Engineer: How does a nanobody grip a helical face where greasy side chains sit right beside charges of both signs? That is the problem at the phosphorylation site of the Ruminococcus PTS HPr component.

Target sequence: MFSVPVSIKDKKEMIDMFETLAHFPDTVMMLRNGDNTVDAHSLMGFFTIDEKMPIELLLESEPDDNLKQAISKFAFVNA

Starting nanobody: EVQLVESGGGLVQAGGSLRLSCVASGITDGLEMMAWYRQPPGNERDWVATILRRYTAYADSVKGRFTVSRDNAKNTLYLQMNSLEPEDTATYYCWDYLEEIWGQGTLVTVSS

Predicted complex (target, then binder):
Amino acid sequence: MFSVPVSIKDKKEMIDMFETLAHFPDTVMMLRNGDNTVDAHSLMGFFTIDEKMPIELLLESEPDDNLKQAISKFAFVNA
Amino acid sequence: EVQLVESGGGLVQAGGSLRLSCVASGITDGLEMMAWYRQPPGNERDWVATILRRYTAYADSVKGRFTVSRDNAKNTLYLQMNSLEPEDTATYYCWDYLEEIWGQGTLVTVSS
Repeated sequence: MFSVPVSIKDKKEMIDMFETLAHFPDTVMMLRNGDNTVDAHSLMGFFTIDEKMPIELLLESEPDDNLKQAISKFAFVNA
Repeated sequence: EVQLVESGGGLVQAGGSLRLSCVASGITDGLEMMAWYRQPPGNERDWVATILRRYTAYADSVKGRFTVSRDNAKNTLYLQMNSLEPEDTATYYCWDYLEEIWGQGTLVTVSS
């Protein structure tokens, strides 16, 4: 499992993140938010995220270049 | 000032249809993620549907019967309700994610 800290500052950036991740529907991704872990593709799960608490993006493996580029605005992955 | 105003509720017979509207004022970019909830008489407020840009999700109890949509030019969120059942009787509220505000609600009564 590969974990990437998410850097967002408000609810609008949360919305942008959801849409970005939705472009990768076949990639297994989870969001961890304190004790809460949800499917990153679940709109219902997204609803439970508190943006004022730390958020981590969980991947099964290191992201490929396309995914790295897409998430670079809110998630730092070593290039 | 940011406000949400629901309308379109009323009395309808089972099997009928209604379209609810939620007009947002004072919001310029707060309509990206909105939801419909409902509160049946004497019960807690239950989630019905959510729209995030072009993505939608529905409660199992309304899937296939209700459709959420929006018209950004009119700052309006819609809930199309088809095949209404008496169990759909409730006050329906819209909610905006970015502003964290509720409307005052519109009553839907479905008679058997």

Analyst: Every structure and binding effect here is computed, and nothing is measured. Numbering runs sequentially along each chain, with no antibody scheme. The target offers nonpolar I15, F18, L43, F46 and F47, flanked by K11, K12, D16 and E19. All changes are in the binder, and each mutant is built on and compared with the incumbent, the best design so far.

Engineer: Is binding worse or better with A35→M in CDR1?

Analyst: Neither; it is predicted to be about unchanged. Alanine only grazes target F47 and methionine rests against it, but the extra contact brings no evident benefit. The starting design stays.

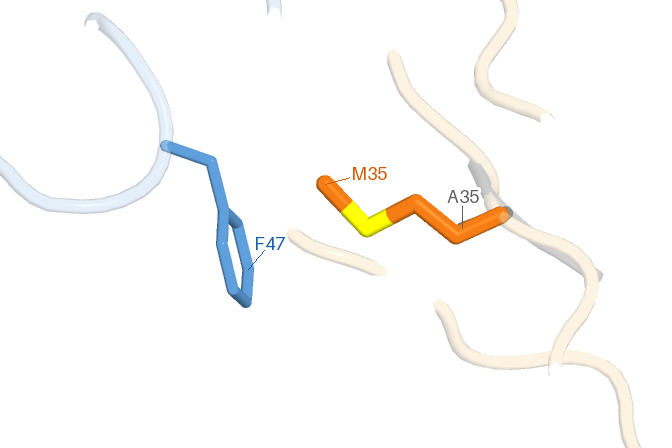
A35→M beside target F47, with the old side chain gray, the new one orange and target residues blue. Here and below, any dashes link polar atoms that lie close in one sampled model; the description keeps to bonds found in a majority of the models.

Engineer: Would T56→E in CDR2 with E100→R in CDR3 be a gain or a loss?

Analyst: A large predicted loss, with no reliable binding geometry. T56 only brushes target L43, whereas E100 forms a salt bridge with target K11. Arginine could turn that attraction into repulsion, though the two changes can't be separated.

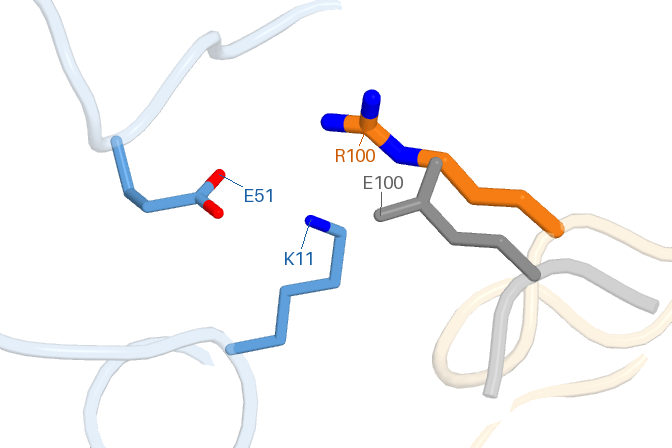
E100→R with target K11 and E51.

Engineer: Any binding penalty from T50→A in CDR2?

Analyst: None; the model gives it a bonus. Threonine contacts target L43, while alanine reaches both L43 and F47, and binder Y97 also meets F47. Trimming a branched, polar side chain probably lets the nonpolar surfaces settle together. This becomes the incumbent.

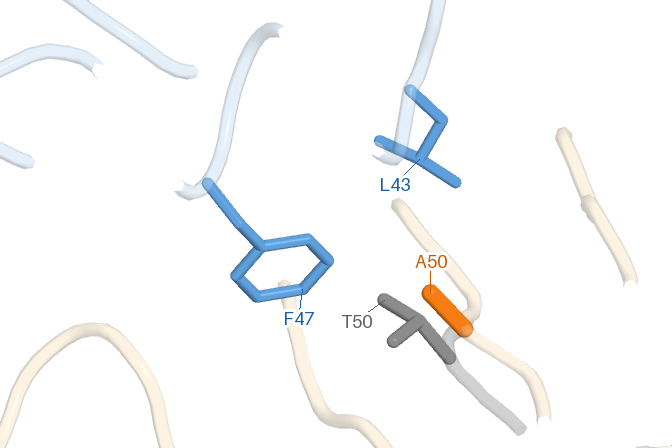
T50→A with target L43 and F47.

Engineer: What is your best estimate for D29→Q in CDR1 with Y97→K in CDR3?

Analyst: They strengthen binding, by this estimate. Position 29 trades a salt bridge with target K12 for a hydrogen bond. Tyrosine 97 lies against target K11, M14, I15 and F47; lysine keeps the F47 contact and hydrogen-bonds to the backbone of target F47 and I49. Neither change can take the credit alone, and both carry forward.

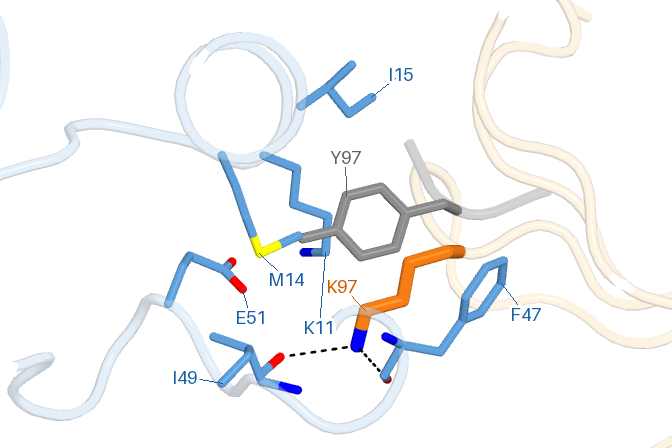
Y97→K among target K11, M14, I15, F47 and I49.

Engineer: Is binding better or worse with M34→A in CDR1 plus K97→M?

Analyst: Far worse, as modelled. Position 34 hardly reaches target F47 either way. Methionine 97 touches target K11 and F47 but cannot make lysine's backbone hydrogen bonds. That may matter, as may losing M34's support within the nanobody fold.

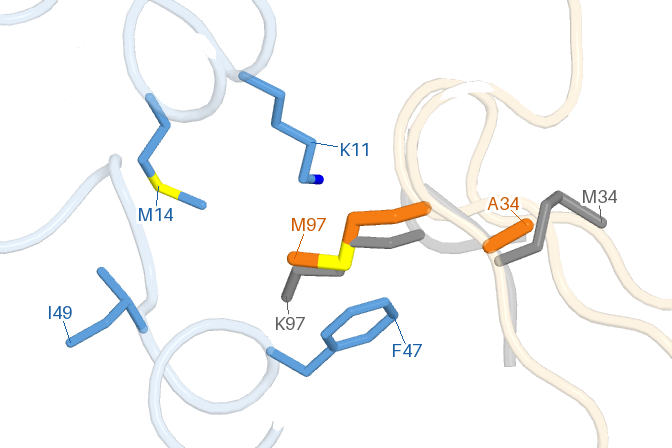
K97→M and M34→A near target K11, M14, F47 and I49.

Engineer: Gain or loss for R53→E in CDR2?

Analyst: A large computed loss. Arginine lies along target I15 and E19 and forms salt bridges with target D16 and E19. Glutamate gives up both bridges and the I15 contact, and puts a negative charge beside E19, where repulsion is likely.

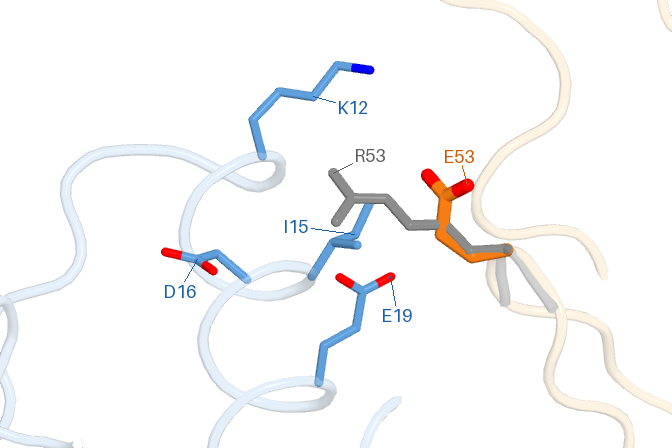
R53→E with target I15, D16 and E19.

Engineer: Does L98→W in CDR3 carry a penalty?

Analyst: Yes, a predicted penalty. Tryptophan keeps leucine's contacts with target K11 and I15 and adds K12. However, binder M33 loses contact with target M14, and binder E100 no longer rests against K11, so the larger ring may displace its neighbours.

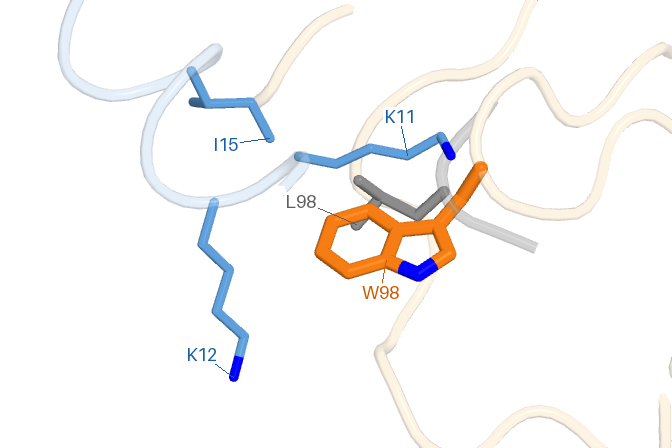
L98→W with target K11, K12 and I15.

Engineer: Would you estimate that Y55→D in CDR2 strengthens, weakens or preserves binding?

Analyst: It weakens it greatly, by this estimate. Tyrosine covers target F18, E19 and A22, while aspartate only skims F18 and L43. A short, charged side chain seems a poor substitute for that broad ring.

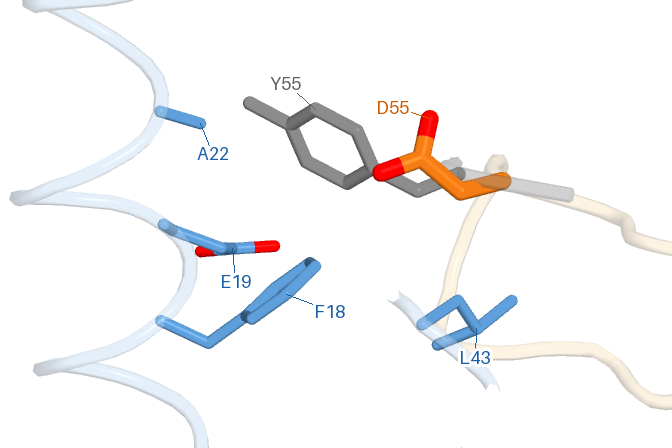
Y55→D near target F18, E19, A22 and L43.

Engineer: Worse or better with L52→Y in CDR2?

Analyst: Much worse in the prediction, which finds no convincing complex. Leucine nestles among target I15, F18 and L43, and that nonpolar hollow may lack room for a rigid ring with a hydroxyl.

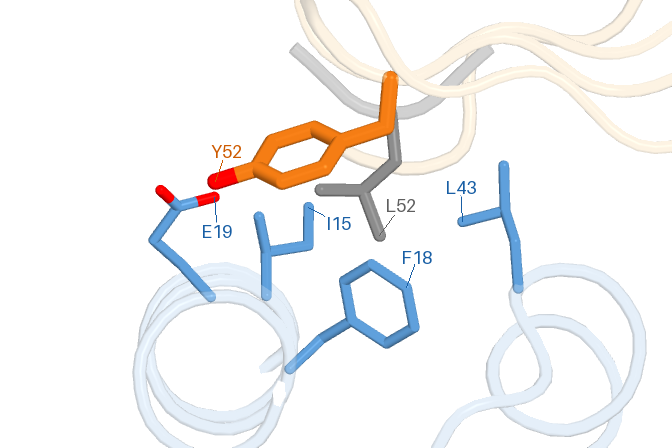
L52→Y with target I15, F18 and L43.

Engineer: Would K97→E be a gain or a loss?

Analyst: A predicted gain. The backbone hydrogen bonds go, but glutamate keeps the contact with target F47 and forms a salt bridge with target K11. Opposite charge apparently suits this lysine's neighbourhood. This is the new incumbent.

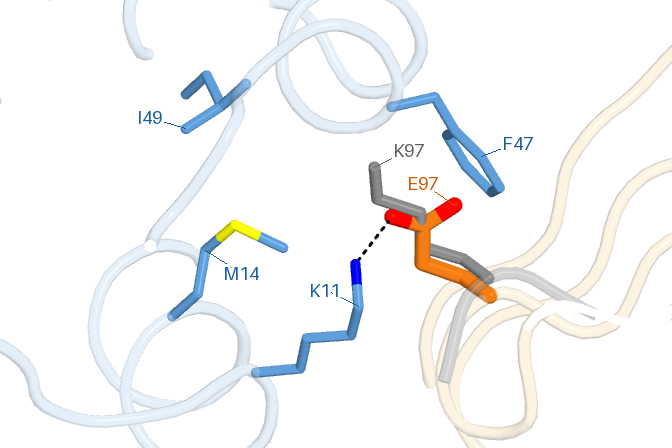
K97→E with target K11, F47 and I49.

Engineer: Any penalty from A50→N together with E97→W?

Analyst: Yes, a heavy one in the model. Asparagine brings a polar amide against target L43 and F47. Tryptophan touches target K11, M14, I15 and F47 but sacrifices the salt bridge, and binder W95 loses its F47 contact. Either change could be responsible.

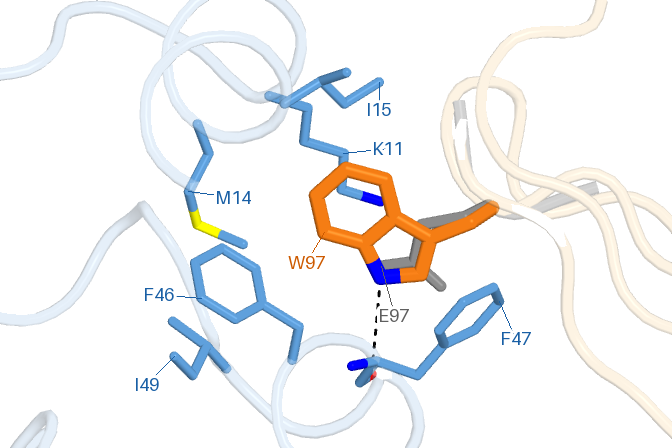
E97→W among target K11, M14, I15 and F47.

Engineer: Your best estimate for R53→Q with Y55→L?

Analyst: Binding is expected to weaken sharply, and no dependable arrangement emerges. The pair removes the charge facing target D16 and E19 and the ring over target F18 and A22, so their separate costs are unknown.

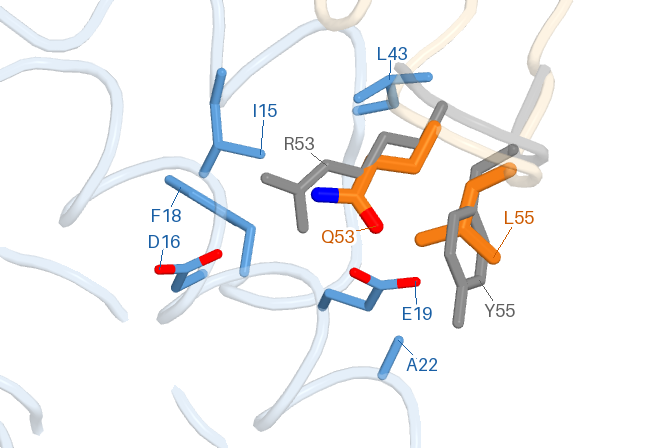
R53→Q and Y55→L near target D16, F18, E19 and A22.

Engineer: Is binding worse or better with R53→L alone?

Analyst: Neither; it is computed to be about the same. Leucine loses both salt bridges but still lies against target I15 and E19. That suggests arginine's carbon chain does useful work and its charge is dispensable. The incumbent keeps R53.

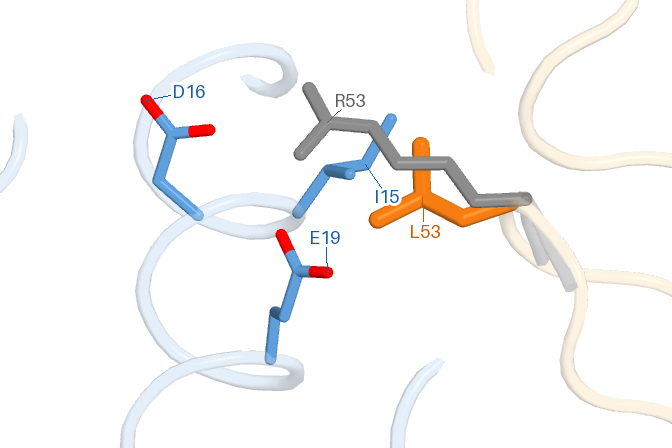
R53→L with target I15, D16 and E19.

Engineer: And L52→R, gain or loss?

Analyst: A large predicted loss, without a trustworthy docking position. Leucine's place among target I15, F18 and L43 would have to take a long, charged side chain, which is probably costly to bury.

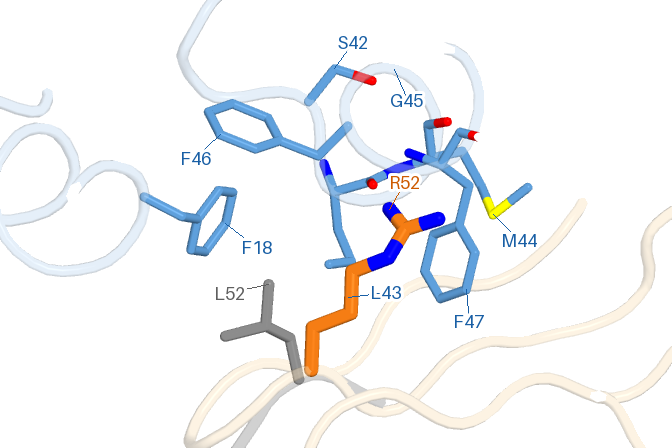
L52→R laid onto the earlier design's pose, near target F18, L43, F46 and F47.

Engineer: Any penalty for going back with A50→T?

Analyst: Yes, a large modelled penalty. Both residues touch target L43 and F47, but with threonine, binder M33 loses its contact with target M14. The extra bulk may shift the interface, consistent with the earlier benefit of removing it.

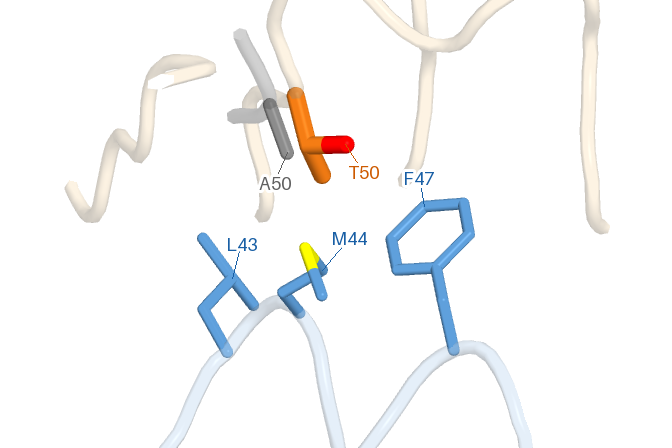
A50→T with target L43, M44 and F47.

Engineer: Do Y55→F and L98→F together strengthen, weaken or preserve binding?

Analyst: They weaken it considerably, by this estimate. Phenylalanine 55 keeps tyrosine's contacts with target F18, E19 and A22, while phenylalanine 98 retains target K11 but loses I15. That lost contact is a suspect, though the missing hydroxyl at 55 could also matter.

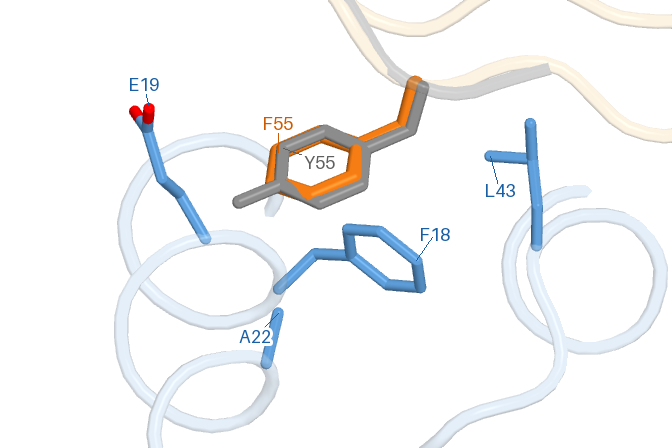
Y55→F with target F18, E19 and A22.

Engineer: Better or worse with A50→F?

Analyst: Far worse, the model predicts. The ring adds target M44 to alanine's contacts with L43 and F47, yet touching more does not mean fitting better. As with threonine, crowding is a plausible cause.

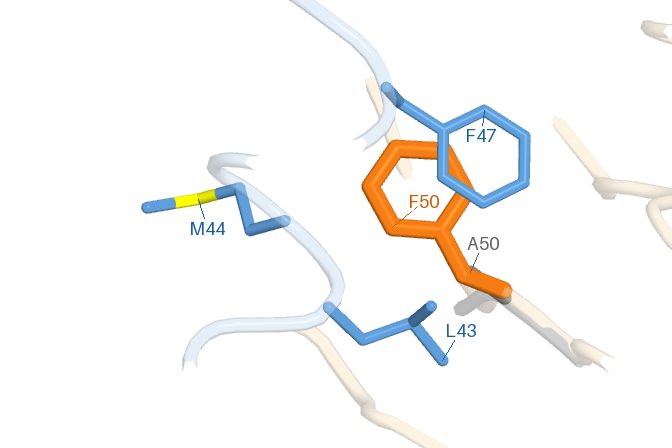
A50→F with target L43, M44 and F47.

Engineer: Would R53→Y be a gain or a loss?

Analyst: A large computed loss. Tyrosine keeps the contacts with target I15 and E19 and replaces the salt bridges with a hydrogen bond to target D16. Leucine manages without those bridges, so the contacts don't explain this result.

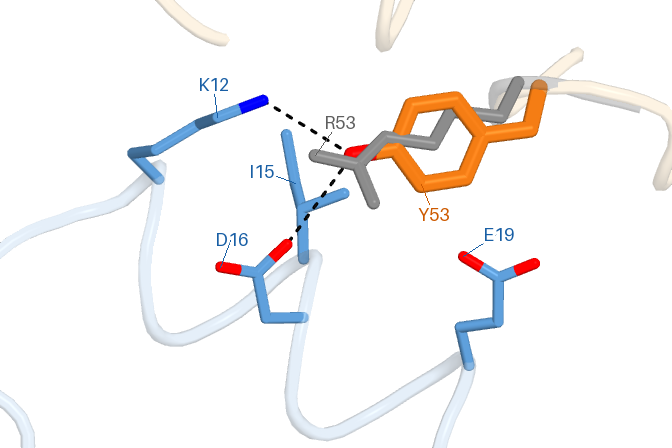
R53→Y with target I15, D16 and E19.

Engineer: Any penalty from L52→W with E97→M?

Analyst: Yes, a severe predicted one, with no well-defined complex. Tryptophan may overfill leucine's space among target I15, F18 and L43, and methionine cannot form the salt bridge with target K11. Their contributions remain entangled.

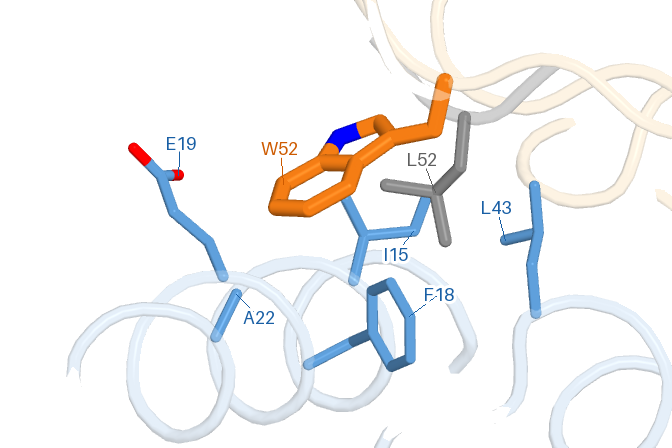
L52→W with target I15, F18 and L43.

Engineer: Which design comes out best overall?

Analyst: The one carrying D29→Q, T50→A and Y97→E. It is predicted to bind far better than the start, with moderate confidence in the modelled interface.

Final sequence: EVQLVESGGGLVQAGGSLRLSCVASGITQGLEMMAWYRQPPGNERDWVAAILRRYTAYADSVKGRFTVSRDNAKNTLYLQMNSLEPEDTATYYCWDELEEIWGQGTLVTVSS

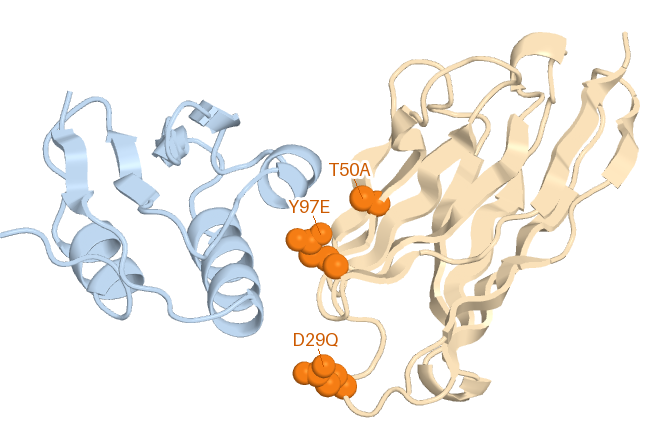
The whole final complex, with the target pale blue, the binder pale orange and side chains that differ from the start as orange spheres.

Engineer: So what does this target want from a binder?

Analyst: The predictions favor a closely fitted nonpolar core with complementary charge at its rim. Tiny alanine at binder position 50 suits target L43 and F47, leucine at 52 fits among target I15, F18 and L43, and tyrosine at 55 covers target F18, E19 and A22. Binder M33 and W95 also contact target F47, though neither is varied.

At the rim, they favor glutamate at binder 97 facing target K11, alongside binder E100 and L98. Binder 53 takes arginine or leucine along target I15 and E19. Glutamine at 29 is carried along without separate evidence.

They argue against anything larger than alanine at 50, bulky or charged replacements at 52, tryptophan at 98, tyrosine at 53, and acids at 53 or 55 near target E19. On this surface, fit appears to matter more than extra contact.